Minibinder Edits Against a DUF5666 Domain-Containing Protein

The target is a DUF5666 domain-containing protein from the FCB group; the sequence shown may be one domain of it.

Target sequence: MILVSLLFTMCSDRDLRSVRPDRTRDADGIIKLYGNKRQGDWMLKGKVVQVNAAIVVEKLGKGSTVTVTGRETLTPILIHVQFAPTERRAASLQPGDLVTFKGICSGMNGSIRFESCISLGVSKPVERS
Starting binder, the first parent: LEREVERAGARLQRANRDLHRLYRQLAGLPQGSRAYRRVFRRLRRAAKRYARAYRRYIRLQQELAAREAAQQ

Predicted starting complex, target first:
């Protein structure tokens, strides 16, 4: 399995940080698209997506995964954000933080799922209208 | 089961509204203030309620879908 792990690591050597996103949307926009699962999958599944302004709801397990929502959404669909193992800044995320991330959308199964994510910026909730 | 899904959905919507209301309150407060810390604690509790309500709703929805598929 070490050899297989090396191959997957080499395939993920391509840091998504240097990859131009296929799509860029606010978290609210992602959730709106997945109000219709077929539309969401058509637009986002398999794509590299930058997701802006996502509110951290919960840290899962070992802290390499969070669930997030949008700032204004009325549709209670969560986004599941699995950070790449090399993304160490994910460990400092707290509920209520506003995060922008880039990752590969793998579709919706209960939640909208993103994998191999990297953090592009984190802010605290301040001064918004 | 359908009734349970409906009730779980209603609870999830309430938790969603509560979470976003608290987020807006927090965003209007100076970081480090006494008021900020108070609202932040409430936000954390609301986030936990939302996460629990979300997991319950999704579980029940999946159970209903599986039951309906088995009937076809």
């Amino acid at each position: 399995m070490i050899l297989v792990s090396l191959l997957f690591t080499m395939c993920s050597d391509r840091d998504l940080r240097s990859v131009r996103p296929d799509r860029t949307r606010d978290a609210d926009g992602i959730i709106k698209l997945y109000g219709n699962k077929r539309q969401g999958d058509w637009m986002l599944k398999g794509k590299v997506v930058q997701v802006n302004a996502a509110i951290v709801v919960e840290k899962l397990g070992k802290g390499s995964t969070v669930t997030v929502t949008g700032r204004e959404t009325l549709t209670p669909i969560l986004i599941h954000v699995q950070f790449a193992p090399t993304e160490r800044r994910a460990a400092s995320l707290q509920p209520g933080d506003l995060v922008t991330f880039k990752g590969i959308c793998s579709g919706m199964n209960g939640s909208i799922r993103f994998e191999s994510c990297i953090s592009l910026g984190v802010s605290k909730p301040v001064e918004r209208s | 089961l359908e009734r349970e899904v409906e009730r779980a959905g209603a609870r999830l919507q309430r938790a969603n509204r509560d979470l976003h209301r608290l987020y807006r309150q927090l965003a209007g407060l100076p970081q480090g203030s006494r008021a900020y810390r108070r609202v932040f604690r409430r936000l954390r509790r609301a986030a936990k309620r939302y996460a629990r309500a979300y997991r319950r709703y999704i579980r029940l929805q999946q159970e209903l879908a599986a039951r309906e598929a088995a009937q076809q």

Every structure and every outcome described here was computed, not measured in a laboratory.

Round 1. Problem: Y23 sits on helix 1 of the binder. What does the edit Y23E, which swaps an aromatic ring for a short acidic chain, do to predicted binding? Solution: Predicted binding is greatly reduced, and the parent stays as it is. In the parent, Y23 lies against the target's I55, R71 and P125. The model cannot place E23 with confidence, so its new contacts are unknown. A likely reason is that glutamate lacks the broad aromatic surface that covers this mixed patch.

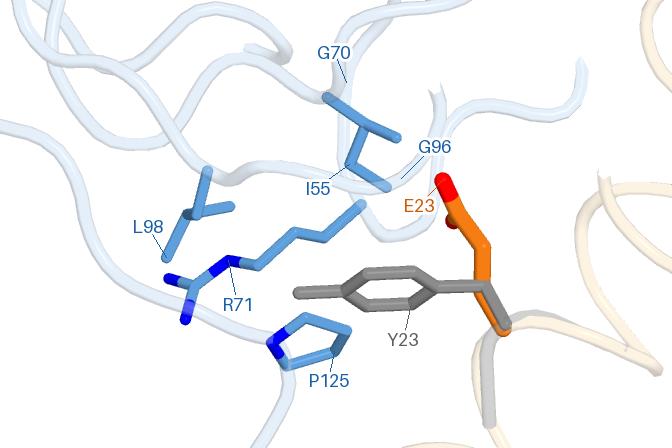
Close-up of Y23E laid onto the parent's pose, with the old side chain gray, the new one orange and target residues I55, G70, R71, G96, L98 and P125 blue. Throughout, dashed lines are the polar contacts of just the one model drawn; the text counts only contacts that most of the models share.

Round 2. Problem: F40 is on helix 2. How does the complex respond to F40R, which trades a greasy ring for a long, positively charged chain? Solution: The edited binder scores above the parent in predicted binding and becomes the new parent. F40 had only a slight contact with the target's P95. R40 hydrogen-bonds to the backbone of P95 and forms a salt bridge with the target's D97, although it also comes near K124, which carries the same charge. Elsewhere, Y23 gains a hydrogen bond to the backbone of V126, while N16 loses one to T73. The opposite charge of D97 probably favors arginine here.

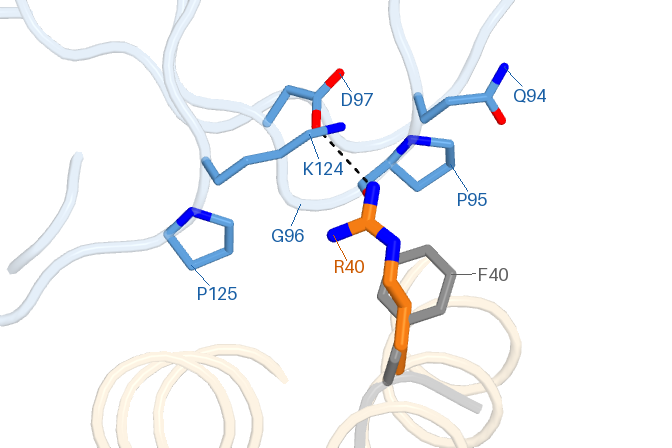
Close-up of F40R with target residues Q94, P95, G96, D97, K124 and P125.

Round 3. Problem: L26 is on helix 1. What follows from L26F, which replaces a branched aliphatic chain with a bulkier aromatic one? Solution: The edit is predicted to destabilize the complex strongly, so it is dropped. L26 rests against the target's P125; F26 keeps that contact and adds G96. The cost appears at its neighbors: Y23 loses its hydrogen bond to V126, A27 loses its contact with V126, and R40 loses its salt bridge with D97. The larger ring may crowd this part of the interface.

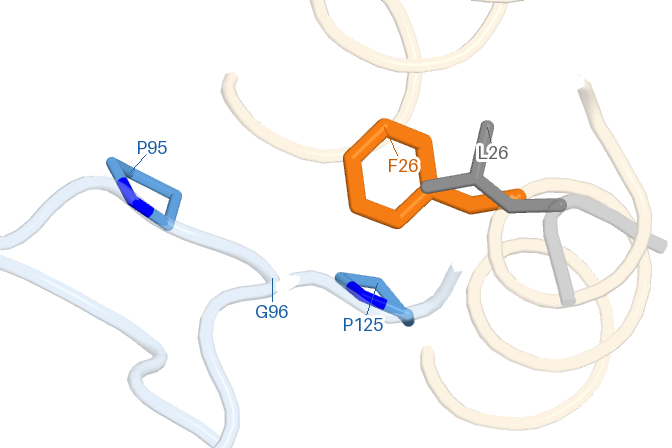
Close-up of L26F with target residues P95, G96 and P125.

Round 4. Problem: A27 is on helix 1, one position further along. What happens with A27R, which puts a long, charged chain in place of a methyl group? Solution: Predicted affinity is much lower, and the parent is kept. A27 touches the target's P125, V126 and E127, whereas R27 holds on to P125 alone. It makes no recorded salt bridge with E127 despite the opposite charges. Y23 also loses its hydrogen bond to the backbone of V126. Arginine's size may disturb a close fit that alanine allows.

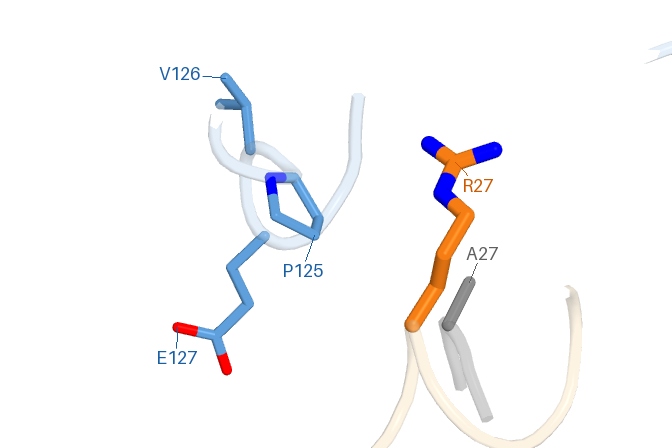
Close-up of A27R with target residues P125, V126 and E127.

Round 5. Problem: Position 23 comes up again. Does Y23K, with a flexible, positively charged chain instead of the ring, change the prediction? Solution: It does, for the worse: Y23K is a far poorer predicted binder, and the parent remains. Y23 now lies against I55 and P125 of the target and hydrogen-bonds to the backbone of V126. The model gives K23 no reliable placement. Glutamate and lysine carry opposite charges yet both fail here in prediction, which suggests that the lost aromatic surface matters more than the sign of the charge.

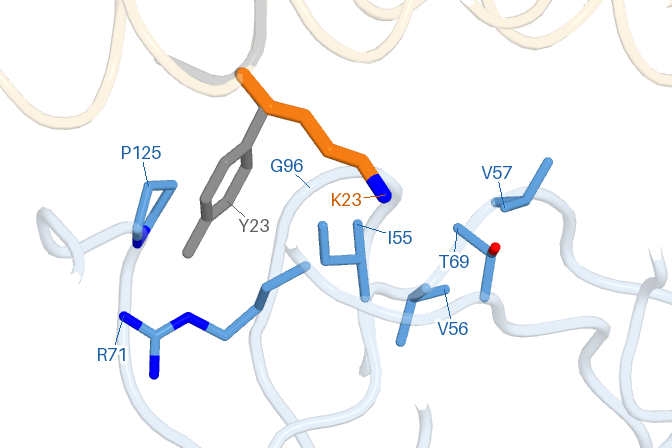
Close-up of Y23K laid onto the parent's pose, with target residues I55, V56, V57, T69, R71, G96 and P125.

Round 6. Problem: At position 27, what is the effect of A27Q, which introduces a polar but uncharged chain of medium length? Solution: Predicted binding is reduced, so A27 stays. Like arginine before it, Q27 keeps the contact with the target's P125 but loses those with V126 and E127, and Y23 again gives up its hydrogen bond to V126. Because glutamine has no charge, the added size is a more likely cause than charge.

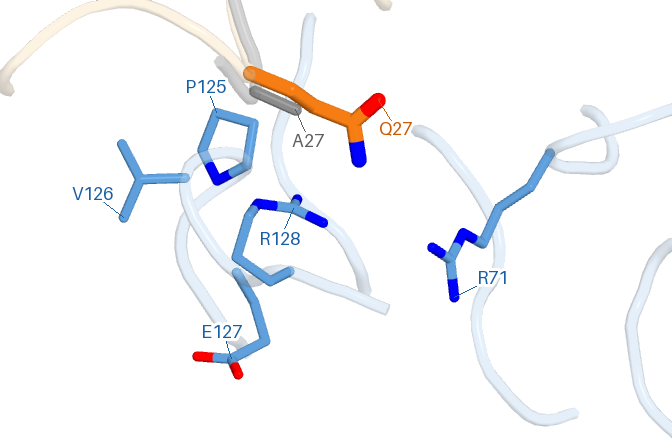
Close-up of A27Q with target residues R71, P125, V126, E127 and R128.

Round 7. Problem: N16 lies on helix 1. What does N16G, which removes the side chain altogether, do to the complex? Solution: The edited binder scores below the parent, which is retained. N16 rests against the target's P76, while G16 has only a faint contact with L74. H20 gains a contact with E72 and Y57 gains one with P76, but these do not make up the difference. Glycine offers no side chain to cover P76, and it also tends to loosen helices.

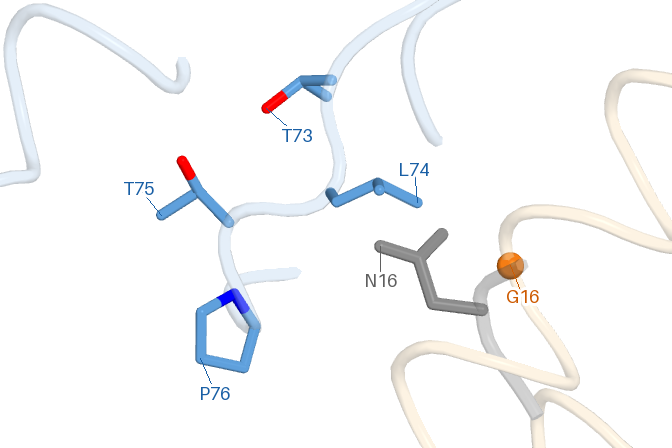
Close-up of N16G with target residues T73, L74, T75 and P76.

Round 8. Problem: R55 is on helix 2. How does R55N, which gives a shorter and uncharged side chain, fare? Solution: It is a poorer predicted binder, and the edit is not carried forward. R55 forms a salt bridge with the target's E58; N55 merely grazes that residue. I58 also loses its contact with G110, while R24 gains one with E127. Losing the charge that complements E58 is the simplest explanation.

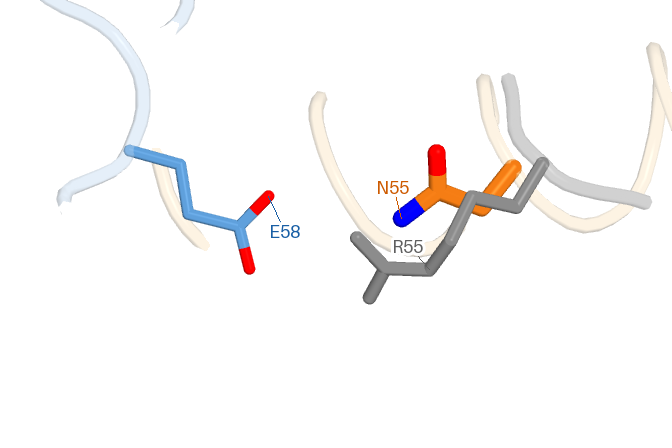
Close-up of R55N with target residue E58.

Round 9. Problem: A47 is on helix 2. What comes of A47L, which extends a small nonpolar side chain into a larger one? Solution: Predicted affinity is higher, and the edited design becomes the new parent. A47 touches the target's V57; L47 keeps that contact and also reaches P95. N16 regains a hydrogen bond to the backbone of T73, while Y50 loses its contact with V57. The extra nonpolar surface probably suits the valine and proline beside it.

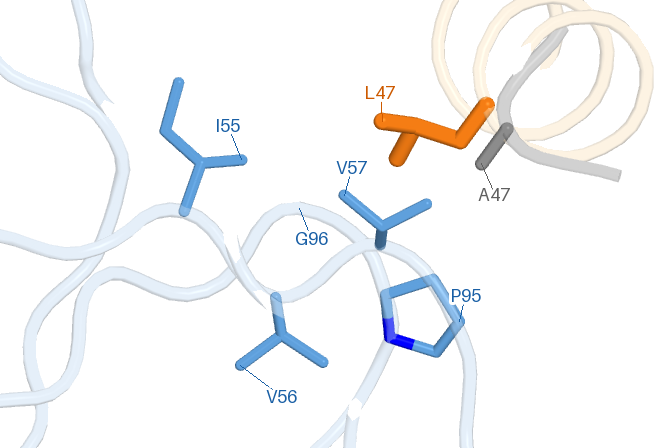
Close-up of A47L with target residues I55, V56, V57, P95 and G96.

Round 10. Problem: Y54 is on helix 2. Can the smaller, more polar ring of histidine stand in for tyrosine in Y54H? Solution: Not according to the prediction, which places it far below the parent, so Y54 is kept. Y54 lies against P76, I77 and L78 of the target and hydrogen-bonds to the backbones of L78 and G110. H54 retains only its contact and hydrogen bond with L78. Q13 and N16 also lose P76, and Y23 loses R71, though Y57 gains P76. The smaller ring probably covers less of this nonpolar strip.

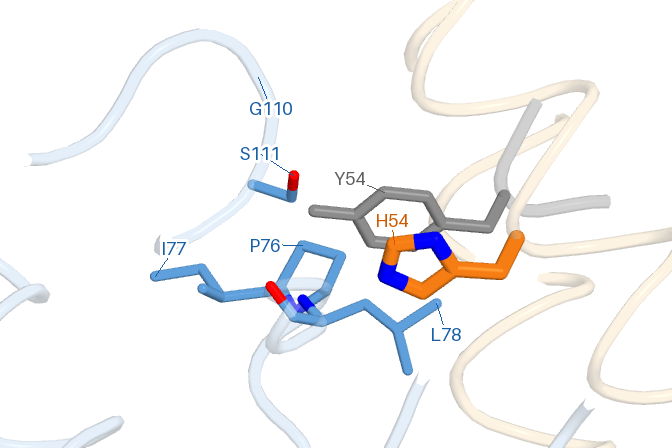
Close-up of Y54H with target residues P76, I77, L78, G110 and S111.

Round 11. Problem: A27R is tried again, now in a parent that carries R40 and L47. Is the outcome the same in this setting? Solution: This time predicted binding is about unchanged, and the parent stays in place. A27 touches P125, V126 and E127 of the target; R27 has only weak contacts with these and R128. Y23 loses its hydrogen bond to V126 and Q31 loses K124, while H20 gains E72. The contacts do not explain why the penalty seen earlier is absent.

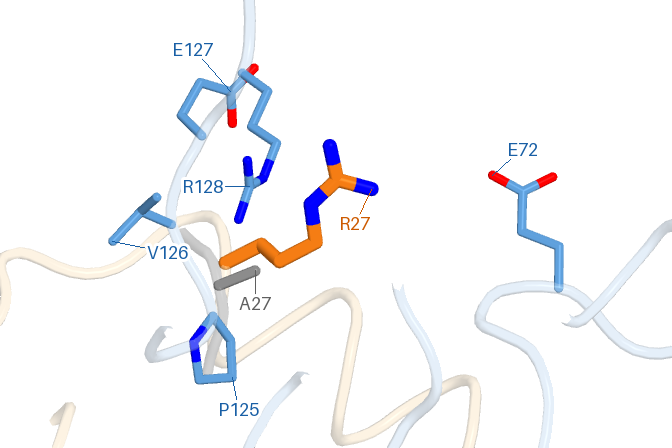
Close-up of A27R in the later parent, with target residues E72, P125, V126, E127 and R128.

Round 12. Problem: L43 is on helix 2. What does L43V, a slightly smaller aliphatic side chain, do? Solution: Predicted binding is reduced, and L43 remains. L43 has just a marginal contact with the target's G96, and V43 has no lasting one. Y23 shifts its hydrogen bond from the backbone of V126 to that of G96, gains contact with G96 and loses R71, while Y50 gains V57. So small a direct loss does not clearly account for the result; the shift of Y23 may contribute.

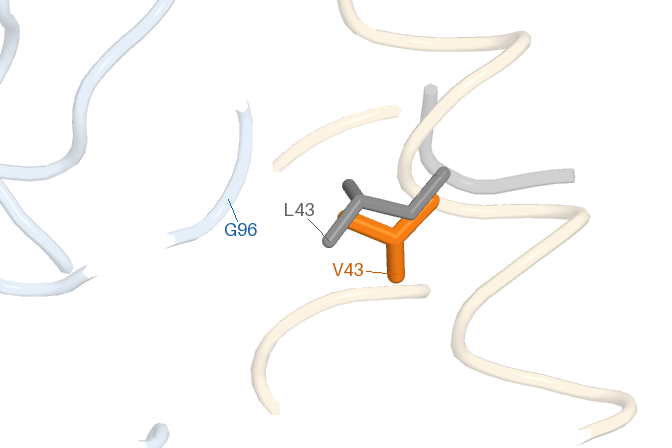
Close-up of L43V with target residue G96.

Round 13. Problem: A51 is on helix 2. What is the consequence of A51G, which removes a single methyl group? Solution: The edit is predicted to destabilize the complex by a wide margin, so the parent is unchanged. A51 rests on the target's E58, whereas G51 has only light contacts with V57 and E58. Y23 loses its hydrogen bond to V126 and Q31 loses K124, though Y50 gains V57. Glycine's greater flexibility within a helix may add to the lost contact.

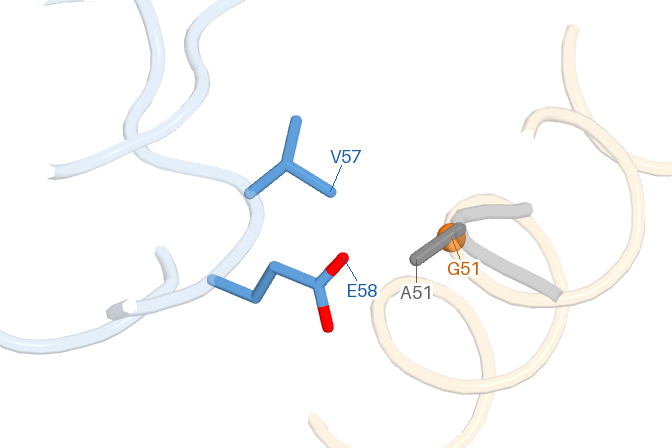
Close-up of A51G with target residues V57 and E58.

Round 14. Problem: L12 is near the start of helix 1. How does L12F, an aromatic ring in place of leucine, perform? Solution: Predicted affinity is much lower, and L12 is retained. L12 lies against the target's P76. F12 has no dependable position in the model, so its contacts cannot be compared. Phenylalanine is also nonpolar, so its larger, flatter shape is a more plausible problem than its polarity.

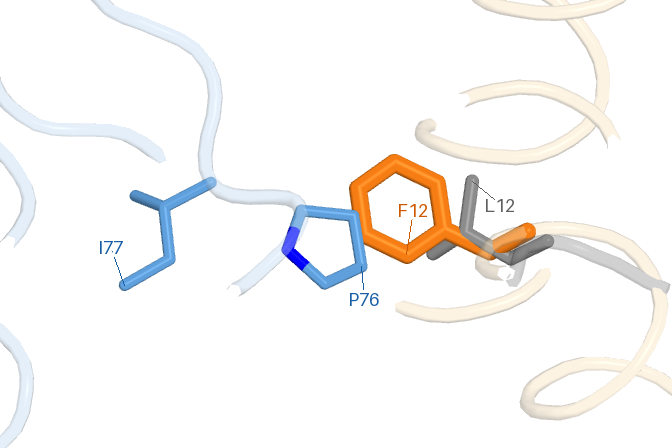
Close-up of L12F laid onto the parent's pose, with target residues P76 and I77.

Round 15. Problem: R44 is on helix 2. What does R44S, a short polar side chain in place of a long charged one, change? Solution: The edited design scores below the parent and is set aside. R44 makes only slight contacts with the target's Q94 and P95, and S44 makes no stable ones. H20 gains a hydrogen bond to the backbone of R71 and R40 one to P95, but Y23 loses R71 and its hydrogen bond to V126. With gains and losses mixed, the contacts do not settle the cause.

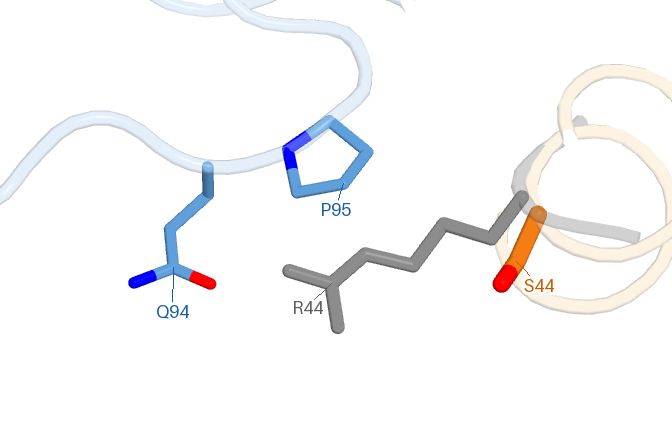
Close-up of R44S with target residues Q94 and P95.

Round 16. Problem: Y50 is on helix 2. Does Y50L, which keeps a nonpolar side chain but drops the ring, alter the prediction? Solution: Yes, predicted binding is reduced, and Y50 stays. Y50 covers the target's P76 and L78, while L50 touches V57 instead. Q13 gains a hydrogen bond to the backbone of L74, Y54 gains one to S111, and Q31 exchanges K124 for E127. Y23 loses both R71 and its hydrogen bond to V126. Leucine probably cannot replace the tyrosine ring's broad surface.

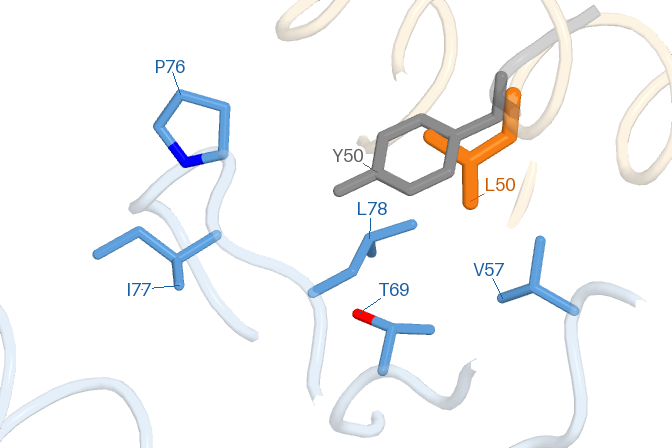
Close-up of Y50L with target residues V57, T69, P76, I77 and L78.

Round 17. Problem: Position 26 returns. What does L26V, a shorter branched aliphatic side chain, do? Solution: It is a better predicted binder, and the edited design becomes the new parent. V26 keeps the contact with the target's P125 that L26 had. R40 gains a hydrogen bond to the backbone of P95 and a contact with G96, while Y54 loses P76. Together with the poor result for phenylalanine, this suggests that a compact nonpolar side chain suits this position.

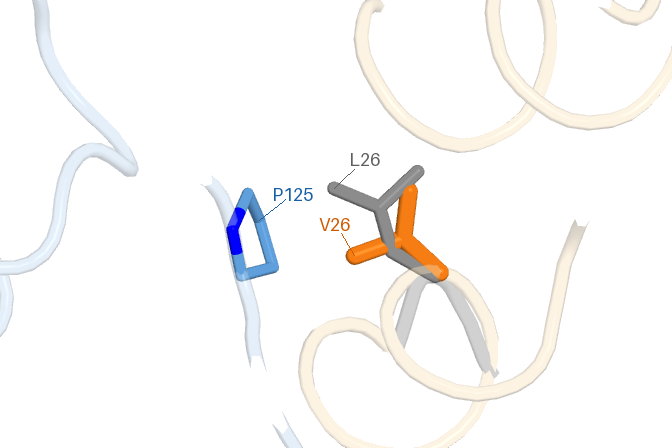
Close-up of L26V with target residue P125.

Round 18. Problem: L12F is tried once more, now beside V26. Does the new parent accept the aromatic ring? Solution: It does not: predicted binding is again greatly reduced, and the parent stands. L12 still rests against the target's P76, and F12 again lacks a trustworthy placement. The smaller side chain at position 26 does not rescue the edit, which fits the idea that phenylalanine's shape is poorly suited here.

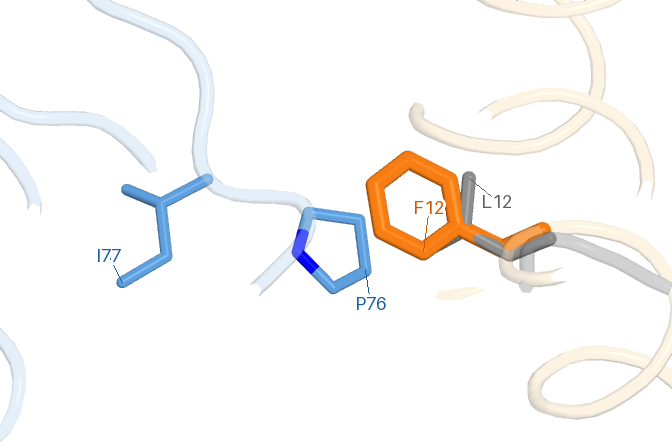
Close-up of L12F laid onto the later parent's pose, with target residues P76 and I77.

The last parent is the best design overall. It carries F40R, A47L and L26V, and is predicted to bind far better than the starting binder.

Final binder: LEREVERAGARLQRANRDLHRLYRQVAGLPQGSRAYRRVRRRLRRALKRYARAYRRYIRLQQELAAREAAQQ

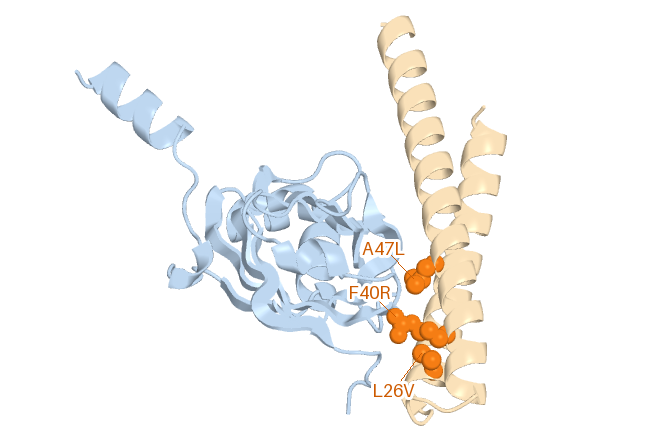
The whole final complex, with the target pale blue, the binder pale orange and the side chains that differ from the start shown as orange spheres.

What does this target want from a binder? The predictions favor tyrosines on its nonpolar and mixed surfaces: Y23 beside I55, R71 and P125, and Y50 and Y54 along P76, I77 and L78. Every replacement tried at these three positions is predicted to weaken binding. They also favor compact aliphatic side chains where the fit seems close, with leucine at 12 against P76 and valine at 26 against P125. Phenylalanine does badly at both. At 47, leucine improves on alanine by reaching both V57 and P95.

Charge helps where it has a partner: R40 pairs with D97, and R55 with E58. Alanine is the safer choice at 27, since glutamine and arginine are predicted to hurt in an earlier parent, although arginine is neutral in a later one. Glycine is best avoided at 16 and 51, where it gives up contact and may loosen the helix. L43 and R44 are also worth keeping, but their slight contacts leave the reason uncertain.